Interviewer: A tryptophan on our target, a VHS domain-containing protein from Cucujiformia, lies against two helices of a 77-residue minibinder.

The target is: MGLFGTSNDVVIADEVERATNENNVDDAWDQIIAVCDKAGKAAEEAKSYLRAIVKRLYNADPHIAIQAVTLLDACVKNSGRLFHVEVASREFENDFLKLQSKAHATVSKKLREALKRWAENEFKSDQQLNLIPSLYTKLKNSGVDFSSEMVS

The starting binder is: SRRRIRRFLRELDRMEKILRELQREYPGDYMIQRIARALFKAIDEARRNPSNIRKWEKKLRALMDFLARQIRRLEAQ

Folding the sequences together gives this model.
């Protein structure tokens, strides 16, 4: 019985990598669902899942990073408030901003489309989660284009 | 057996009809549309290889349950 946090972080990283694997032809919904069900169970797990997902967003392979956007969005929609608290954080805000300049253009666009939906829906009514609506507003006011296309 | 396979194929046909109705009811929801596409693909694969009925039923049930969860989420908004 190793340390719970250490063993759990390795398991979490592996789960996220399987859900975003370069060899996945289609969305890995079985693995995405399993992550969603676990990512909201406790604050430390939510933090660990989000960090693992963000790591995949930084991947140079856009196929991996696009799957990570899908996984992140699924968790926002399905994992609940403990996961939302981690997303509505200065750490994630900083990563989101870095990804806008560092990620593949398709990945950046999908993240912006997701941010708009999150600000308008999952994070709209809770002042404690205001970093997400605030980030959306700041980027929109700075001239970033959030126009949706057919995909969203 | 062949009787089990025919029953399973009829279940796939029914499921496909339900999915098309749900797509029409929620045409703008990104998550529902993506899950429905995954379900159609799994249905097609199951038709091509129906000998693994229990494996397919488990996979299809998991996806249908998750789809139902998304619908409940939207109706609670």
């Amino acid at each position: 019985m190793g340390l719970f946090g250490t063993s759990n972080d390795v398991v979490i990283a592996d789960e996220v990598e399987r859900a975003t694997n370069e060899n996945n032809v289609d969305d890995a919904w079985d693995q995405i669902i399993a992550v969603c069900d676990k990512a909201g169970k406790a604050a430390e797990e939510a933090k660990s899942y989000l960090r693992a997902i963000v790591k995949r967003l930084y991947n140079a392979d856009p196929h991996i990073a696009i799957q990570a956007v899908t996984l992140l969005d699924a968790c926002v929609k399905n994992s609940g408030r403990l996961f939302h608290v981690e997303v509505a954080s200065r750490e994630f805000e900083n990563d989101f901003l870095k990804l806008q300049s560092k990620a593949h253009a398709t990945v950046s666009k999908k993240l912006r489309e997701a941010l708009k939906r999150w600000a308008e829906n999952e994070f709209k009514s809770d002042q404690q989660l205001n970093l997400i609506p605030s980030l959306y507003t700041k980027l929109k006011n700075s001239g970033v284009d959030f126009s949706s296309e057919m995909v969203s | 057996s062949r009787r089990r396979i025919r029953r399973f194929l009829r279940e796939l046909d029914r499921m496909e009809k339900i999915l098309r109705e749900l797509q029409r009811e929620y045409p703008g929801d990104y998550m529902i549309q993506r899950i429905a596409r995954a379900l159609f693909k799994a249905i097609d694969e199951a038709r091509r290889n129906p000998s693994n009925i229990r494996k397919w039923e488990k996979k299809l049930r998991a996806l249908m349950d998750f789809l139902a969860r998304q619908i409940r989420r939207l109706e609670a908004q």

What kind of evidence are we discussing?

Designer: Every structure and outcome here is computed, and none is measured. Each design mutates the binder, building on the best design so far.

Interviewer: What does leucine 63 to methionine do?

Designer: Leu63, on helix 3, rests against that tryptophan, the target's Trp29. The design scores below the start. Methionine still touches the ring, and binder Arg34 gains contact with target Thr70, so the contacts don't explain the loss.

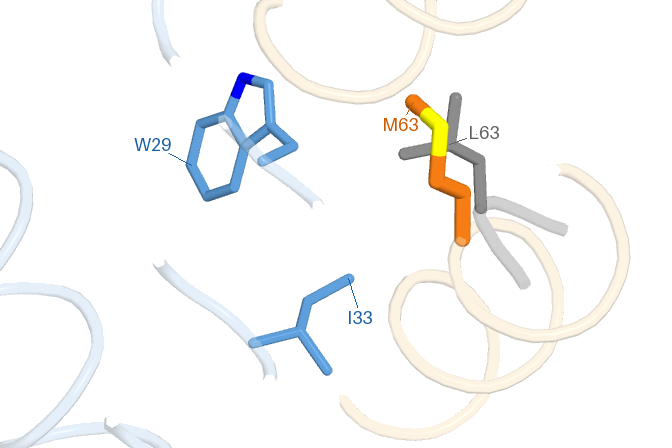
Leucine 63 to methionine, with the old side chain gray, the new one orange, and target Trp29 and Ile33 blue. These views use one predicted model apiece and draw its polar contacts as dashes; the description keeps to bonds found in a majority of the models.

Interviewer: And arginine 34 to leucine with arginine 69 to methionine?

Designer: Arg34, on helix 2, forms a salt bridge with target Asp27, as Arg69 on helix 3 does with target Asp37. The predicted loss is large, and no reliable binding arrangement emerges. Losing either bridge could be responsible.

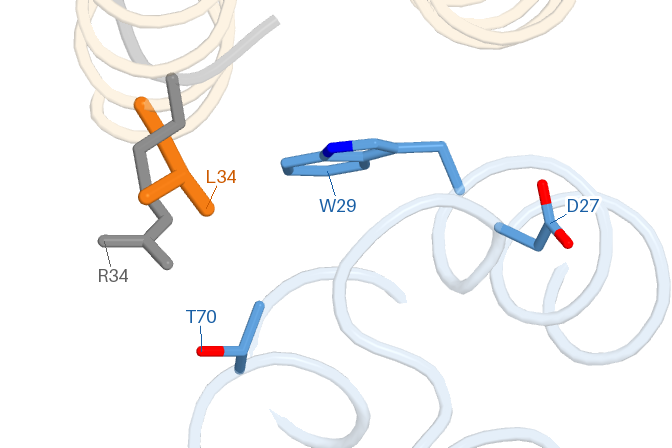
Arginine 34 to leucine, beside target Asp27, Trp29 and Thr70.

Interviewer: Phenylalanine 66 to tyrosine?

Designer: Phe66, on helix 3, nestles against target Trp29, Ile33 and Asn78. Tyrosine is predicted to weaken binding greatly. The binder's placement becomes uncertain, perhaps because the added hydroxyl is hard to bury there.

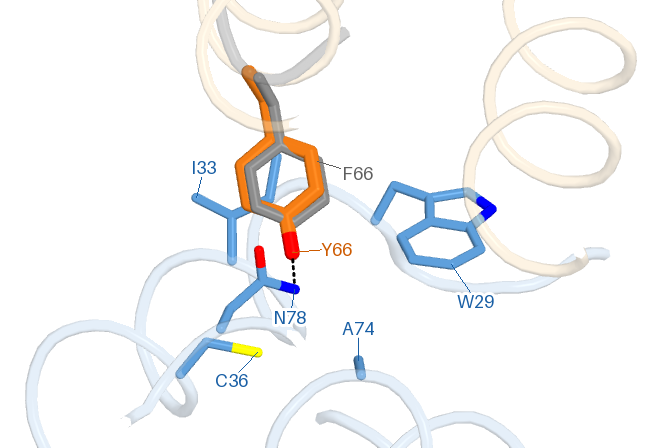
Phenylalanine 66 to tyrosine, among target Trp29, Ile33 and Asn78.

Interviewer: What about arginine 69 to aspartate?

Designer: This replaces the partner of target Asp37, and scores far below the start. No dependable complex is predicted, plausibly because two negative charges would face each other.

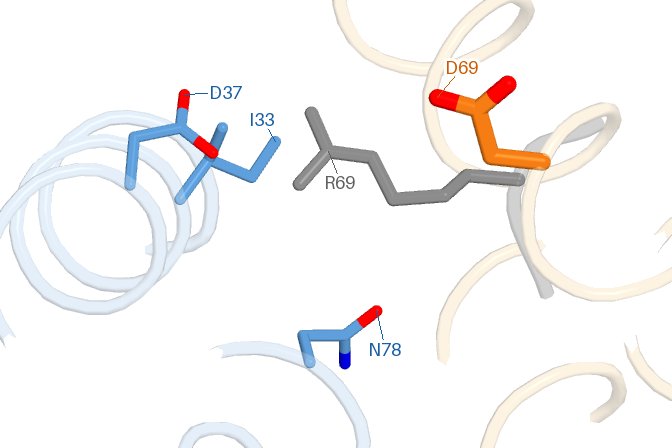
Arginine 69 to aspartate, overlaid on the earlier pose near target Asp37.

Interviewer: Methionine 31 to histidine, together with lysine 59 to arginine?

Designer: Met31, on helix 2, touches target Trp29 and Ala74, while Lys59 on helix 3 grazes target Asp30. The design is far inferior by the score, and its docking is unresolved. Histidine may be too polar here, though neither mutation is isolated.

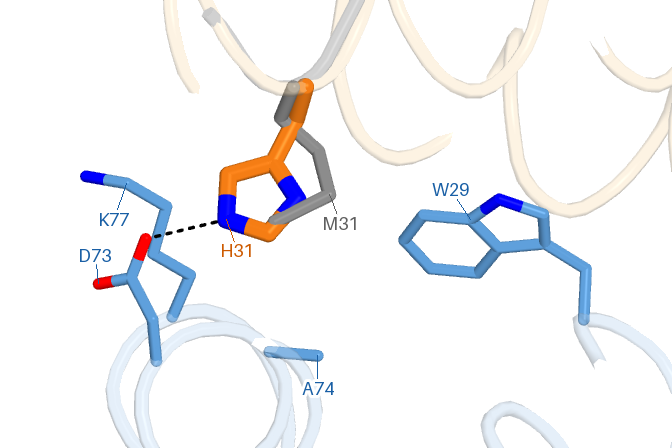
Methionine 31 to histidine, near target Trp29, Asp73, Ala74 and Lys77.

Interviewer: And arginine 34 to leucine alone?

Designer: It gives up the bridge to target Asp27, yet is predicted to strengthen binding and becomes the best design so far. Leucine lies against target Trp29, and that nonpolar contact probably outweighs both the lost bridge and binder Glu45 now approaching the like-charged target Asp26. This also implicates the Arg69 mutation in the earlier pair's loss.

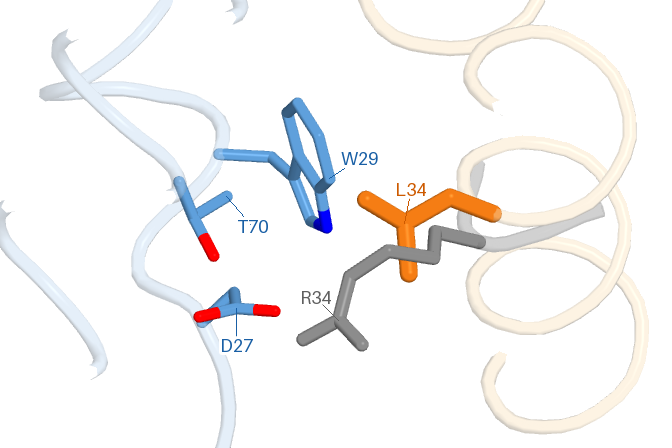
Arginine 34 to leucine, with target Asp27, Trp29 and Thr70.

Interviewer: How does glutamine 70 to asparagine fare?

Designer: Gln70, on helix 3, hydrogen-bonds to target Asn78. The design scores above the best so far, so Asn70 is carried forward with Leu34. The hydrogen bond persists. A shorter side chain may lose less freedom in forming it, but the contacts show no clear cause.

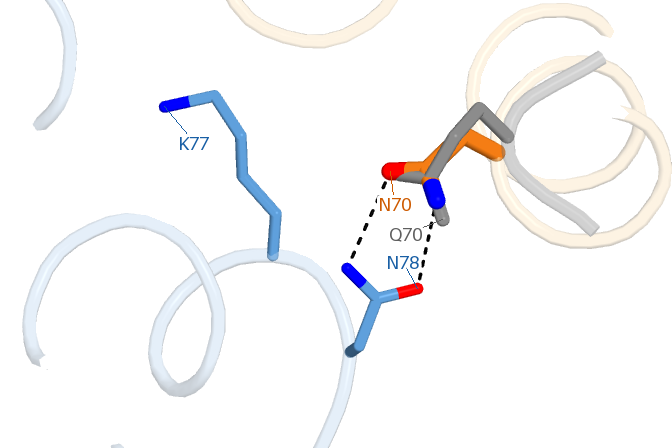
Glutamine 70 to asparagine, beside target Lys77 and Asn78.

Interviewer: Leucine 34 to alanine?

Designer: Leu34 leans on target Trp29, and trimming it brings a predicted loss. Alanine scarcely reaches the ring, which probably costs more than binder Phe66 gains by newly touching target Cys36.

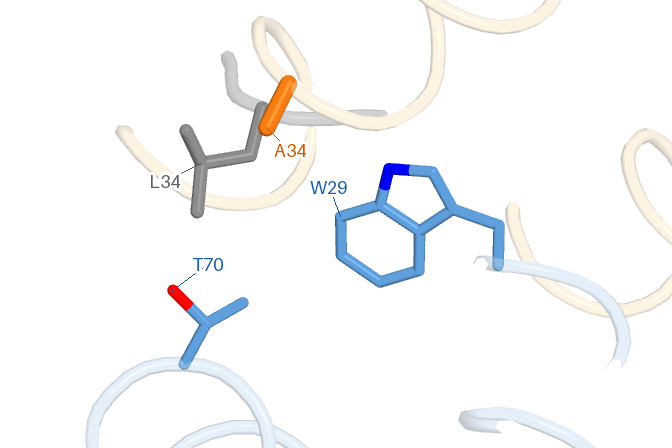
Leucine 34 to alanine, near target Trp29 and Thr70.

Interviewer: And leucine 34 to threonine?

Designer: The same contact with target Trp29 is at stake, and the design scores far below the best so far. Threonine still meets the ring. Its hydroxyl may suit that surface poorly, though the contacts don't explain so large a drop.

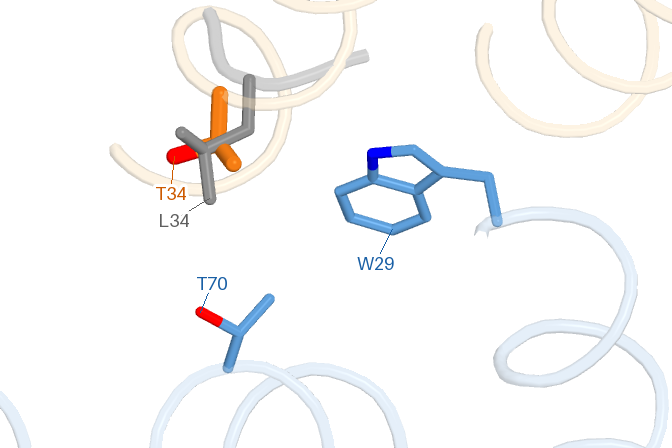
Leucine 34 to threonine, near target Trp29 and Thr70.

Interviewer: What of leucine 34 to tyrosine with lysine 41 to glutamine?

Designer: Besides Leu34 on target Trp29, this changes Lys41, helix 2's salt bridge to target Asp26. The predicted loss is large. Tyrosine touches target Trp29 and Thr70 and hydrogen-bonds to Asp27, while glutamine makes no lasting contact. The lost bridge or tyrosine's bulk could be the cause.

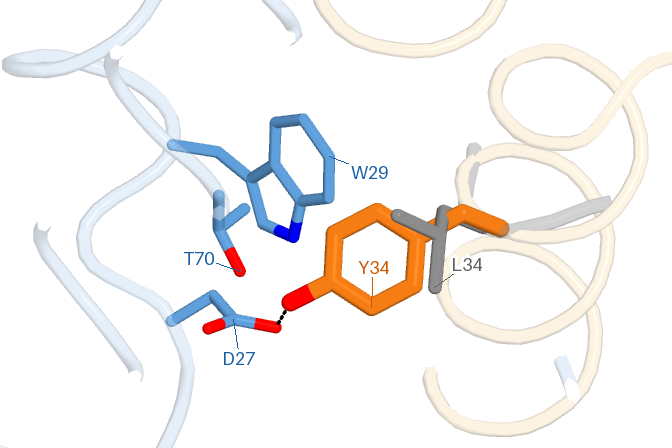
Leucine 34 to tyrosine, with target Asp27, Trp29 and Thr70.

Interviewer: Phenylalanine 66 to threonine?

Designer: Removing the ring that spans target Trp29, Ile33 and Asn78 is predicted to weaken binding sharply. The binder has no convincing position, probably because threonine is too small and polar to fill that space.

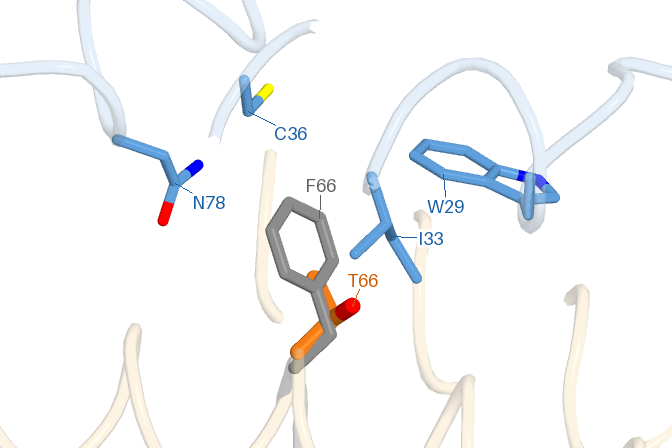
Phenylalanine 66 to threonine, overlaid on the earlier pose near target Trp29, Ile33 and Asn78.

Interviewer: Tyrosine 30 to tryptophan, plus phenylalanine 66 to isoleucine?

Designer: Tyr30, on helix 2, rests on target Arg117, and Phe66 on target Trp29, Ile33 and Asn78. The pair is far inferior by the score, with no trustworthy placement. The other Phe66 mutations suggest that losing its ring matters, but the added tryptophan may contribute.

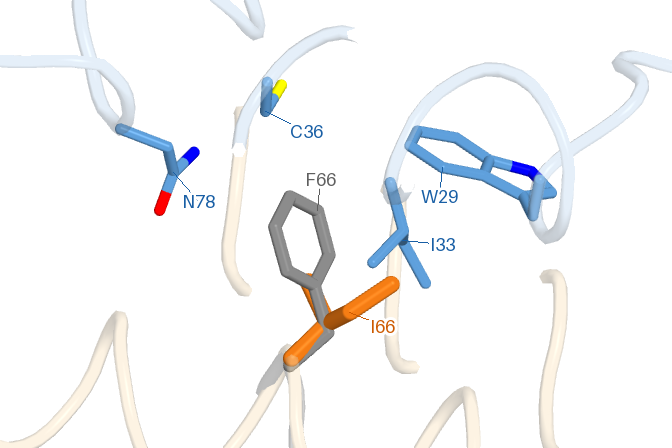
Phenylalanine 66 to isoleucine, overlaid on the earlier pose near target Trp29, Ile33 and Asn78.

Interviewer: What happens with arginine 69 to glutamine?

Designer: Arg69 pairs with target Asp37, and its replacement scores far below the best design so far. Glutamine hydrogen-bonds to target Asn78 instead, apparently a poor substitute for the charge pair.

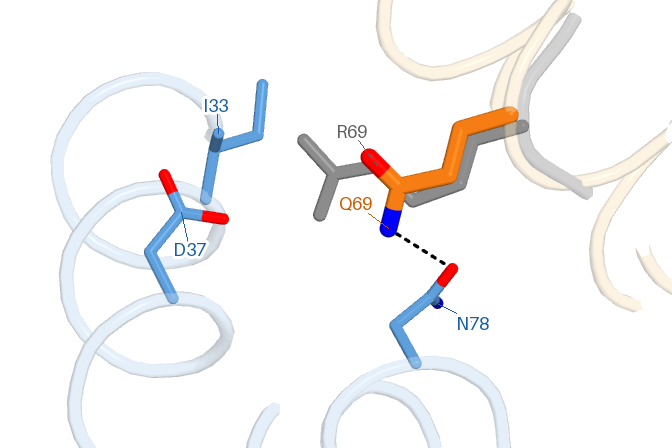
Arginine 69 to glutamine, with target Ile33, Asp37 and Asn78.

Interviewer: Methionine 31 to lysine?

Designer: Met31 now touches target Trp29, Asp73, Ala74 and Lys77. Lysine brings a large predicted loss and leaves the complex uncertain. It would likely bury a positive charge close to the target's own Lys77.

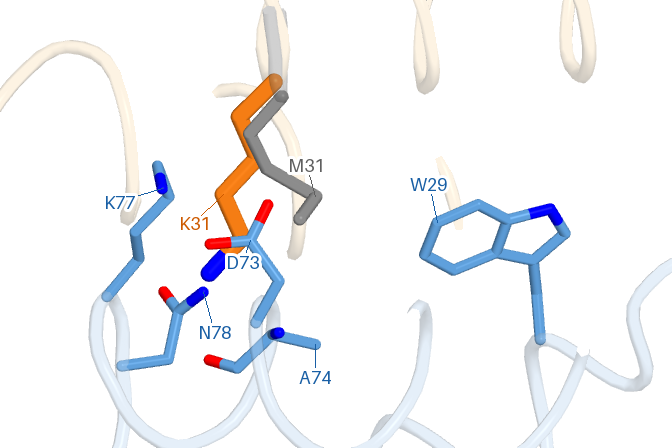
Methionine 31 to lysine, overlaid on the earlier pose near target Trp29, Ala74 and Lys77.

Interviewer: Alanine 62 to glutamate with leucine 63 to glutamate?

Designer: On helix 3, Ala62 just brushes target Ile33, and Leu63 meets target Trp29. The design is far inferior by the score and lacks a reliable pose. Charge against the tryptophan, repulsion from target Asp30, or both might explain it.

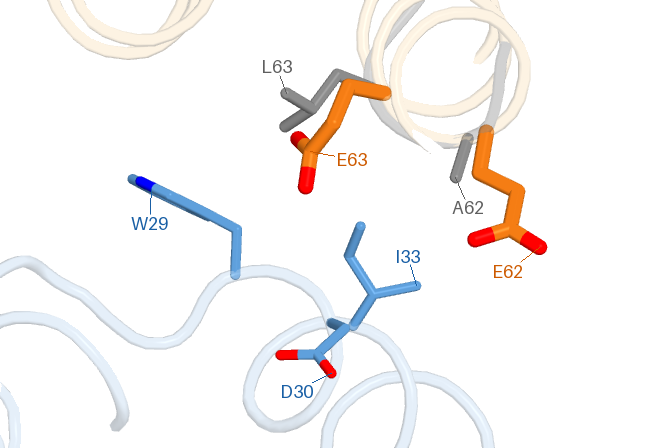
Alanine 62 and leucine 63 to glutamate, overlaid on the earlier pose near target Trp29, Asp30 and Ile33.

Interviewer: Methionine 31 to phenylalanine with alanine 62 to arginine?

Designer: Met31 sits among target Trp29, Asp73, Ala74 and Lys77, while Ala62 hardly reaches target Ile33. This design is superior by the score, and both mutations are kept. Phenylalanine contacts target Trp29, Ala74 and Lys77. Arginine lies along target Ile33 and Asp30, forming a salt bridge with the latter and a hydrogen bond to its backbone. Aromatic packing, the new bridge or both could supply the gain.

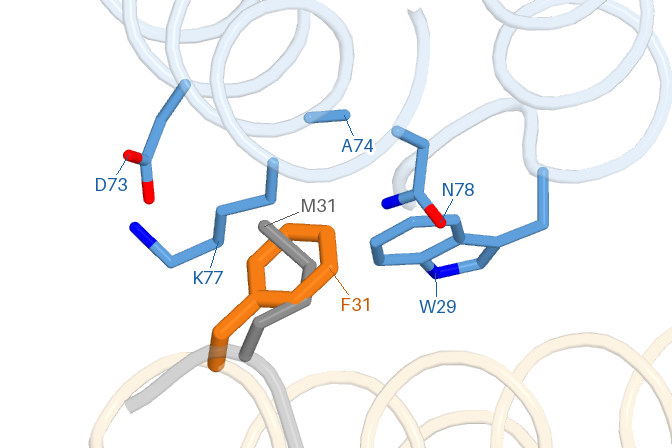
Methionine 31 to phenylalanine, among target Trp29, Ala74 and Lys77.

Interviewer: And arginine 73 to glutamate?

Designer: Arg73, on helix 3, bridges to target Glu122 and lies against target Lys77, hydrogen-bonding to its backbone. The mutation is predicted to weaken binding greatly. Glutamate holds no stable contact, presumably because it cannot donate that bond and repels the target's acid.

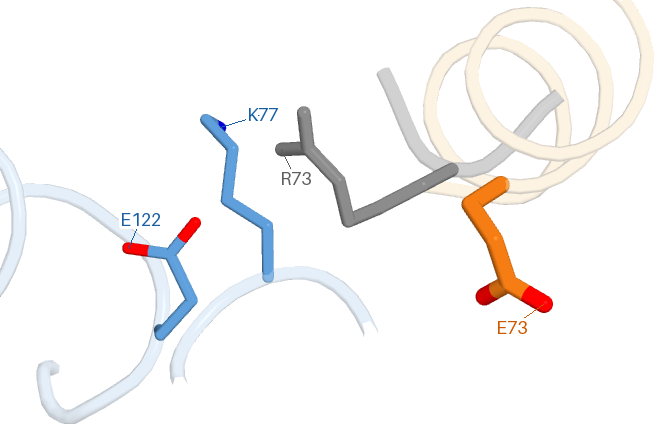
Arginine 73 to glutamate, beside target Lys77 and Glu122.

Interviewer: Tyrosine 30 to glutamate?

Designer: Tyr30 leans on target Arg117. The design scores about level with the best so far, so tyrosine stays. Glutamate only skims the arginine, suggesting that this packing contributes little.

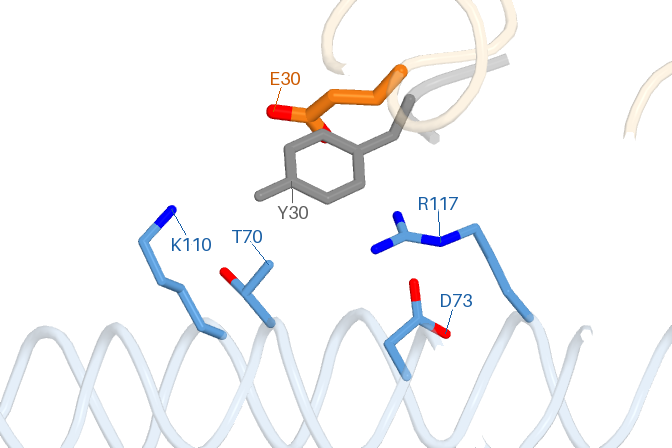
Tyrosine 30 to glutamate, near target Thr70, Asp73, Lys110 and Arg117.

Interviewer: Which design is best overall?

Designer: The one carrying Phe31, Leu34, Arg62 and Asn70. It scores far above the start, with a confidently predicted interface.

Its sequence is: SRRRIRRFLRELDRMEKILRELQREYPGDYFIQLIARALFKAIDEARRNPSNIRKWEKKLRRLMDFLARNIRRLEAQ

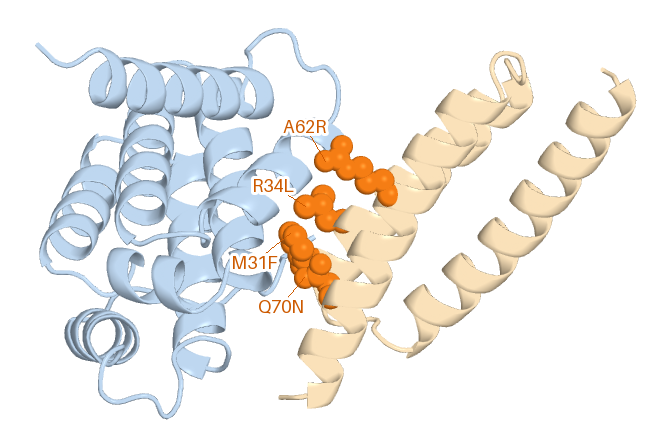
The final complex, with the target pale blue, the binder pale orange, and side chains that differ from the start as orange spheres.

Interviewer: So what does this target want from a binder?

Designer: The predictions favor nonpolar side chains around target Trp29, here the binder's Phe31, Leu34, Ile35, Ala38, Leu63 and Phe66. Among the residues tried, they prefer leucine at 34 and 63 and phenylalanine at 66.

Around that core, they favor positive charges facing the target's acids: binder Arg69 with Asp37 and binder Arg73 with Glu122. Binder Lys41 with Asp26 and binder Arg62 with Asp30 fit the pattern, though their evidence, like Phe31's, comes from paired mutations. Asparagine at binder position 70 suits target Asn78, and binder position 30 appears tolerant.

They disfavor small, polar or charged replacements against the tryptophan, and neutralizing Arg69 or reversing the charge at binder position 69 or 73.